Designing an antibody Fv against a Hyphomicrobiales isochorismatase family protein

Target sequence: MSLPTKLVVVMAFDLADNGELAPAFDAVQFDSEERALRSARDLSRKHHGVIAWSRDAEPNIGEYGPPTTIFQSGEIPDME

Starting Fv: VH: QVQLTESGPGLVAPSQSLSITCTVSGFSLTDYSVHWVRQPPGKGLEWLVVIWEDDDKYYNSALKSRLSISKDNSKSQVFLKMNSLQTDDTAMYYCARALTLDYWGQGTTLTVSS VL: DIELTQSPATLSVTPGDSVSLSCRASQSVYKTLHWYQQKSHESPRLLIKYAFIRESGIPSRFSGSGSGTDFTLSINSVETEDFGMYFCQQGQSDVYTFGGGTKLEIK

The target site combines a helix, carrying Arg35, Arg38, Ser39, Asp42, Arg45 and Lys46, with a loop and strand stretch from Phe25 to Asp31. Numbering runs sequentially along each chain. Every structure and binding outcome here is computed, not measured. Each design edits the best one so far, called the working design.

1. Problem: What happens to binding on changing heavy-chain Glu53 to Trp and light-chain Tyr50 to Leu? Solution: Predicted binding decreases sharply. Glu53 has no steady contact, but Tyr50 rests on target Val28 and Phe30 and hydrogen-bonds to Ser39. Leucine lacks both ring and hydroxyl, a plausible cost, though no reliable complex emerges to inspect.

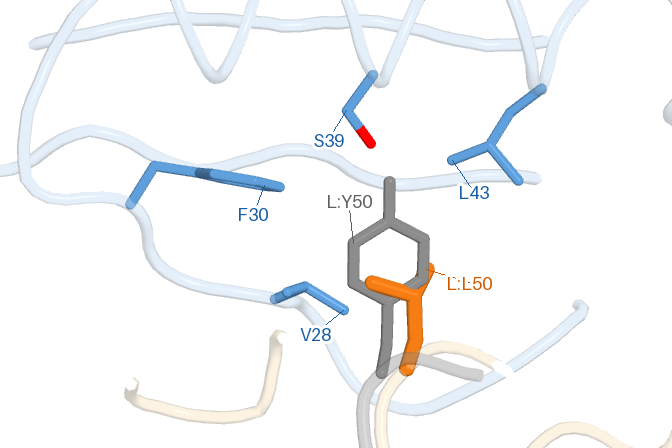
Light-chain Tyr50 to Leu, old side chain gray and new orange, with target Val28, Phe30, Ser39 and Leu43 in blue. In every panel, a dashed line is a polar contact in that particular model; the text goes by what most predictions agree on, which may be fewer bonds.

2. Problem: How do heavy-chain Asp56 to Asn and light-chain Tyr50 to Glu rate? Solution: Very harmful, by prediction, with no trustworthy pose. Asparagine lacks the charge that pairs Asp56 with target Arg38, and glutamate would put a charge against hydrophobic Val28 and Phe30. Either could be responsible.

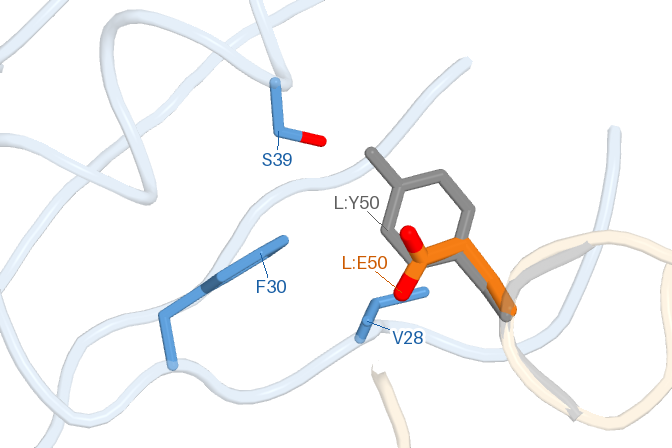
Light-chain Tyr50 to Glu, overlaid on the earlier pose, with target Val28, Phe30 and Ser39.

3. Problem: With heavy-chain Asp54 to Ser and light-chain Phe52 to Trp, does the Fv at least match the working design? Solution: No, predicted binding falls short. The Fv docks differently. Ser54 only grazes target Arg38, formerly a salt-bridge partner, and Trp52 keeps none of the phenylalanine's packing against target Phe25, Asp26 and Val28.

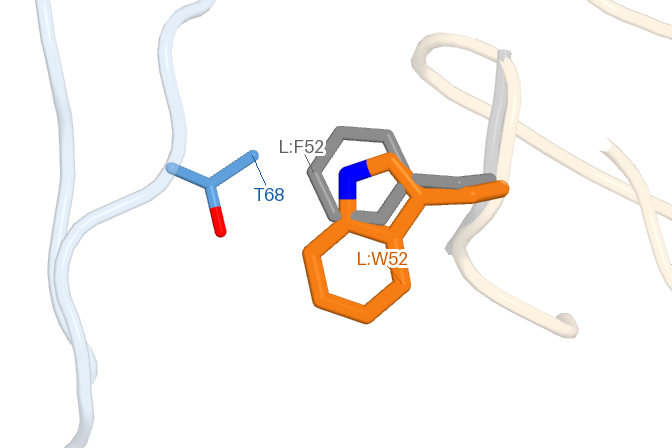
Light-chain Phe52 to Trp, the old binder overlaid on the new pose, with target Thr68.

4. Problem: Would heavy-chain Asp54 to Trp and light-chain Ile53 to Phe hurt the grip? Solution: Yes, modelled binding weakens greatly, and placement is uncertain. Tryptophan cannot replace the salt bridge to target Arg38, while phenylalanine adds bulk where Ile53 meets target Phe25.

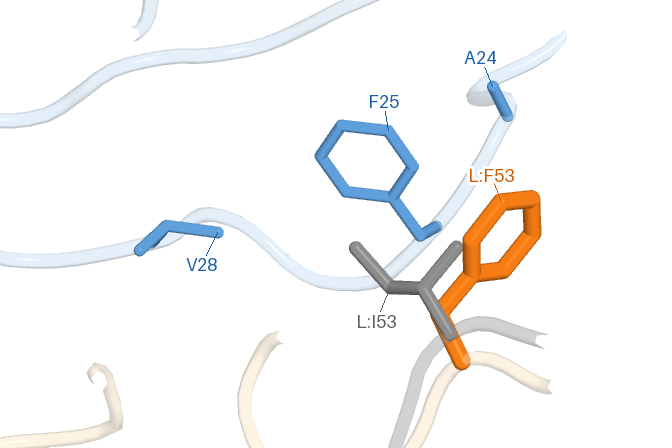
Light-chain Ile53 to Phe, with target Ala24, Phe25 and Val28.

5. Problem: True or false: light-chain Gln92 to Glu and Asp94 to Trp boost affinity. Solution: False; predicted affinity drops steeply, leaving no dependable pose. Gln92 hydrogen-bonds to target Asp31, which would probably repel glutamate, and replacing Asp94 removes a salt bridge to target Arg35.

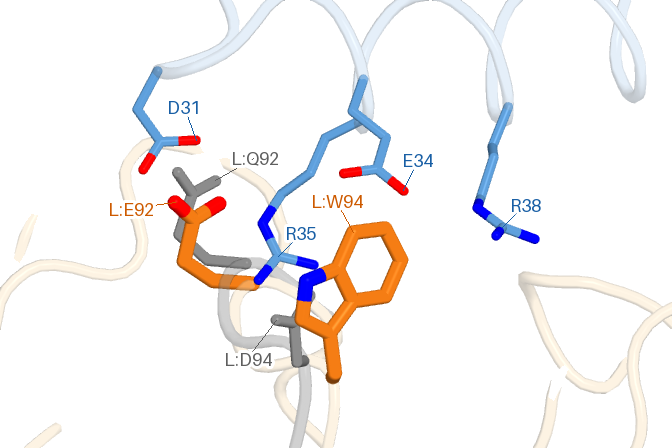
Light-chain Gln92 to Glu and Asp94 to Trp, with target Asp31, Glu34, Arg35 and Arg38.

6. Problem: What happens on changing heavy-chain Asp54 to Arg and light-chain Ile53 to Leu? Solution: Computed binding decreases sharply. No credible complex forms, but reversing the charge facing target Arg38 seems a likelier cause than reshaping the hydrophobic contact with Phe25.

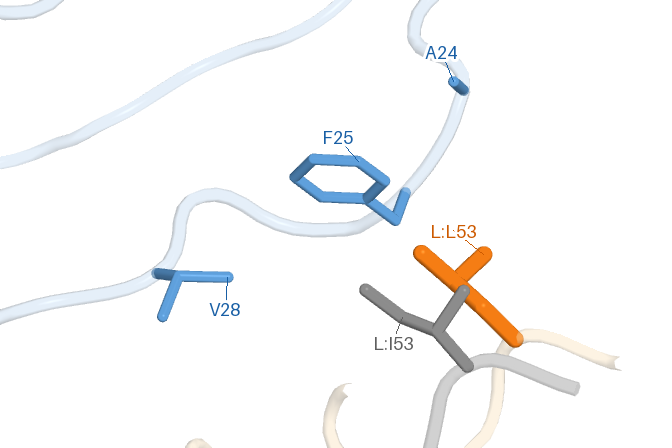
Light-chain Ile53 to Leu, with target Ala24, Phe25 and Val28.

7. Problem: How does light-chain Ser93 to Asp rate? Solution: Beneficial, by prediction, and it enters the working design. Both residues merely brush target Arg35, so direct contacts do not explain the gain. Longer-range attraction to that arginine may contribute.

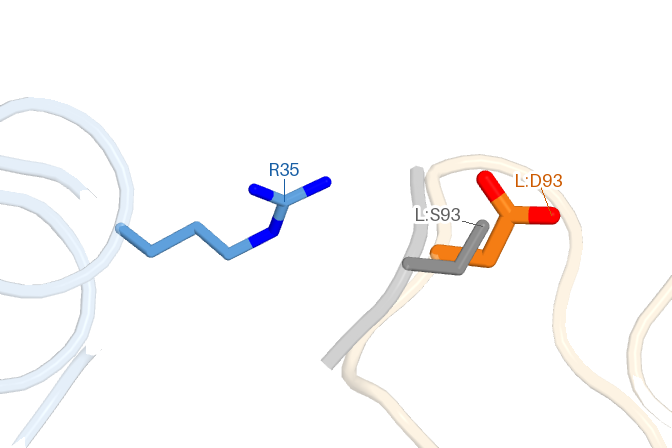
Light-chain Ser93 to Asp, with target Arg35.

8. Problem: Is a design changing heavy-chain Asp56 to Tyr and light-chain Tyr30 to Arg at least as good as the working design? Solution: No, predicted binding is weaker. Arg30 gains a salt bridge to target Asp31, but Tyr56 gives up one to Arg38. Elsewhere, heavy-chain Glu53 and Asp54 gain bridges, while heavy-chain Leu99 loses its packing against target Asp42 and light-chain Gln92 its backbone bond to Arg35. These mixed changes leave the cause unclear.

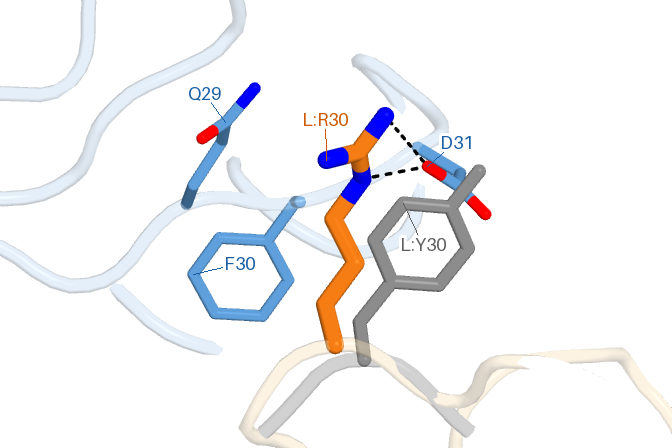
Light-chain Tyr30 to Arg, with target Gln29, Phe30 and Asp31.

9. Problem: Would heavy-chain Leu99 to Thr and Thr100 to Asp hurt the grip? Solution: No, modelled binding improves, and both edits are kept. Leu99 simply leans on target Ser39 and Asp42, whereas Thr99 lies against Arg38 and hydrogen-bonds to Asp42 through both backbone and side chain. Heavy-chain Asp31 also gains a salt bridge to target Arg45. These gains may outweigh placing Asp100 near the similarly charged Asp42.

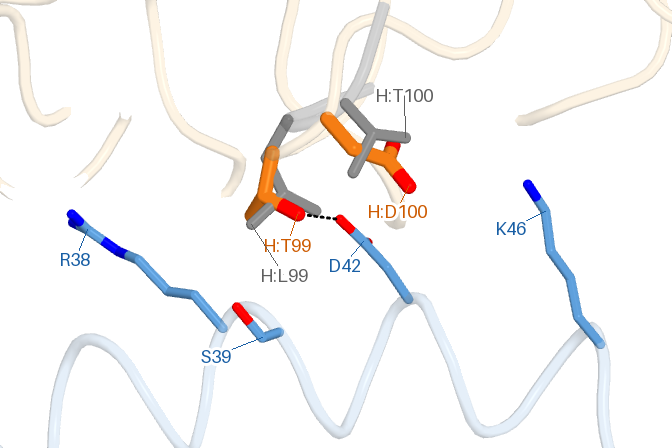
Heavy-chain Leu99 to Thr and Thr100 to Asp, with target Arg38, Ser39, Asp42 and Lys46.

10. Problem: True or false: light-chain Lys31 to Asn and Gln92 to Ser boost affinity. Solution: True, predicted affinity goes up, and both carry forward. Lys31 hardly reaches the target strand, while Asn31 sits against Val28 and Gln29 and hydrogen-bonds to the Gln29 backbone through its own backbone and side chain. Ser92 retains the hydrogen bond to target Asp31. The strand pairing is a likely contributor, though neither edit is tested alone.

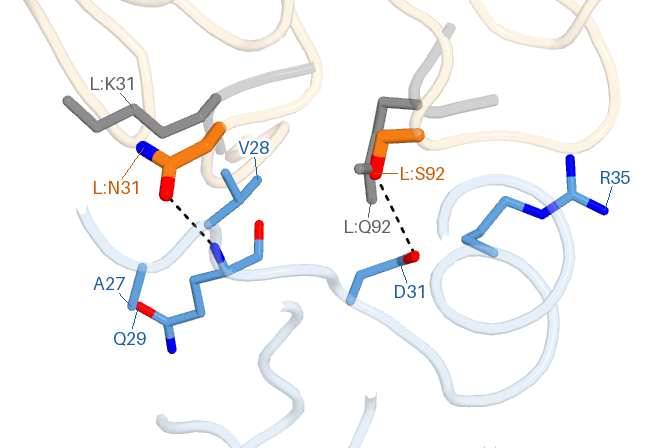
Light-chain Lys31 to Asn and Gln92 to Ser, with target Val28, Gln29, Asp31 and Arg35.

11. Problem: What happens on changing heavy-chain Glu53 to Tyr and Asp56 to Trp? Solution: Predicted binding decreases. In the working design, both acids form salt bridges with target Arg38. The rings still press against that arginine, but packing apparently substitutes poorly for charge pairing.

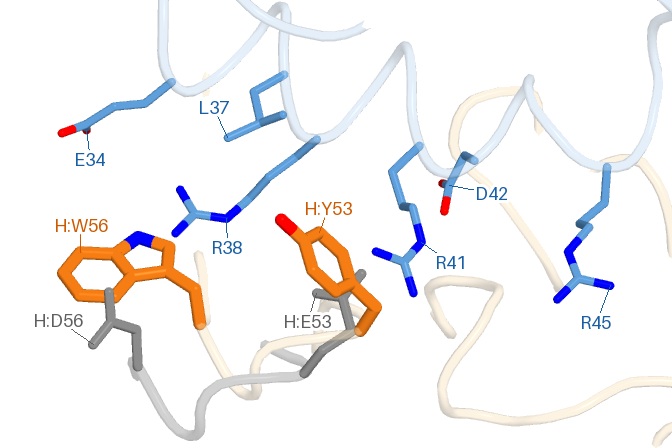
Heavy-chain Glu53 to Tyr and Asp56 to Trp, with target Glu34, Arg38, Arg41 and Asp42.

12. Problem: How do heavy-chain Asp56 to Glu and light-chain Asn31 to Asp rate? Solution: Very harmful, as modelled. Glu56 still pairs with target Arg38, but the pose changes, and light-chain Asp31 meets target Ser73 and Gly74 instead of Val28 and Gln29. Aspartate lacks asparagine's side-chain hydrogen-bond donor, which may undo the strand pairing.

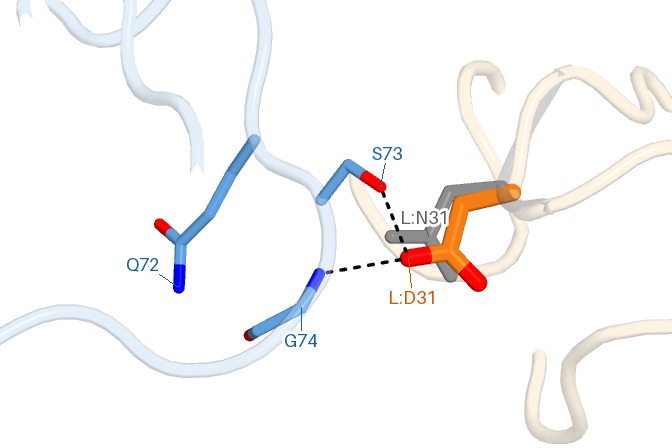
Light-chain Asn31 to Asp, the old binder overlaid on the new pose, with target Gln72, Ser73 and Gly74.

13. Problem: With heavy-chain Tyr32 to Val and Asp54 to Glu, does the Fv at least equal the working design? Solution: Yes, predicted binding roughly matches, though the edits are not kept. Val32 loses most of the tyrosine's contact with target Asp42 and Arg45, while the longer Glu54 bridges to both Arg38 and Arg41. Loss and gain may cancel.

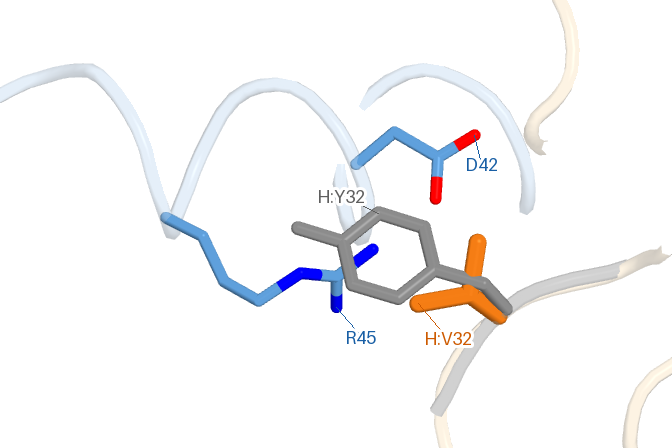
Heavy-chain Tyr32 to Val, with target Asp42 and Arg45.

14. Problem: Would light-chain Tyr50 to Phe and Ile53 to Phe hurt the grip? Solution: Yes, computed binding weakens. Both new rings find packing around target Phe25, but Phe50 cannot hydrogen-bond to Ser39, and light-chain Asn31 loses its bonds to target Gln29. Added hydrophobic contact seemingly fails to compensate.

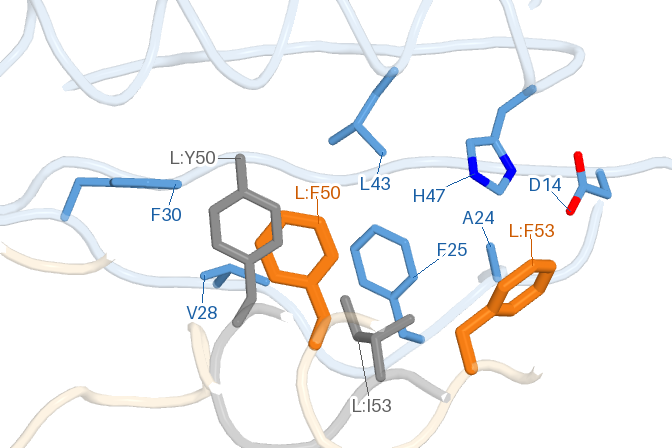
Light-chain Tyr50 to Phe and Ile53 to Phe, with target Ala24, Phe25, Val28, Phe30, Leu43 and His47.

15. Problem: True or false: heavy-chain Ala98 to Ser and light-chain Ser92 to Arg boost affinity. Solution: False; predicted affinity stays about level, and the working design stands. Ser98 adds a hydrogen bond to target Asp42, and Arg92 trades a hydrogen bond to target Asp31 for a salt bridge. The contacts do not explain the lack of gain.

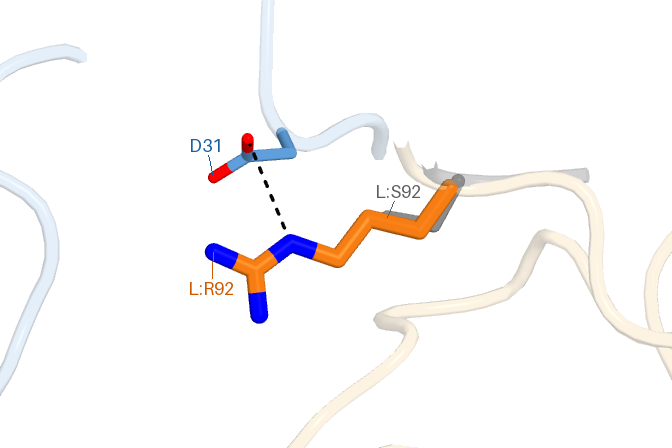
Light-chain Ser92 to Arg, with target Asp31.

Design 10 is the best overall, with far better predicted binding than the start. It carries heavy-chain Leu99 to Thr and Thr100 to Asp, plus light-chain Lys31 to Asn, Gln92 to Ser and Ser93 to Asp.

Final Fv: VH: QVQLTESGPGLVAPSQSLSITCTVSGFSLTDYSVHWVRQPPGKGLEWLVVIWEDDDKYYNSALKSRLSISKDNSKSQVFLKMNSLQTDDTAMYYCARATDLDYWGQGTTLTVSS VL: DIELTQSPATLSVTPGDSVSLSCRASQSVYNTLHWYQQKSHESPRLLIKYAFIRESGIPSRFSGSGSGTDFTLSINSVETEDFGMYFCQQGSDDVYTFGGGTKLEIK

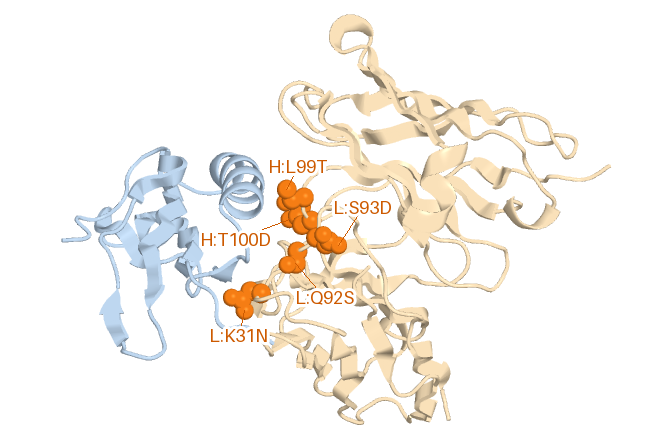
The final complex, target pale blue and binder pale orange, with side chains that differ from the start as orange spheres.

Along the target helix, the predictions favor acids facing its basic residues: heavy-chain 53, 54 and 56 around Arg38, and light-chain 93 and 94 near Arg35. Heavy-chain Asp102 and light-chain Glu55, never edited, pair with Lys46. Target Asp42 appears to suit a small hydrogen-bond donor such as heavy-chain Thr99.

Along the strand, they favor light-chain Asn31 against the Gln29 backbone, light-chain Tyr50 with both ring and hydroxyl, and a neutral polar or basic residue at light-chain 92 facing target Asp31. They disfavor removing the acids around Arg38, placing acids at light-chain 31, 50 or 92, and enlarging light-chain 52 or 53. Only light-chain Asp93 is tested alone, so the other preferences are inferences from paired edits.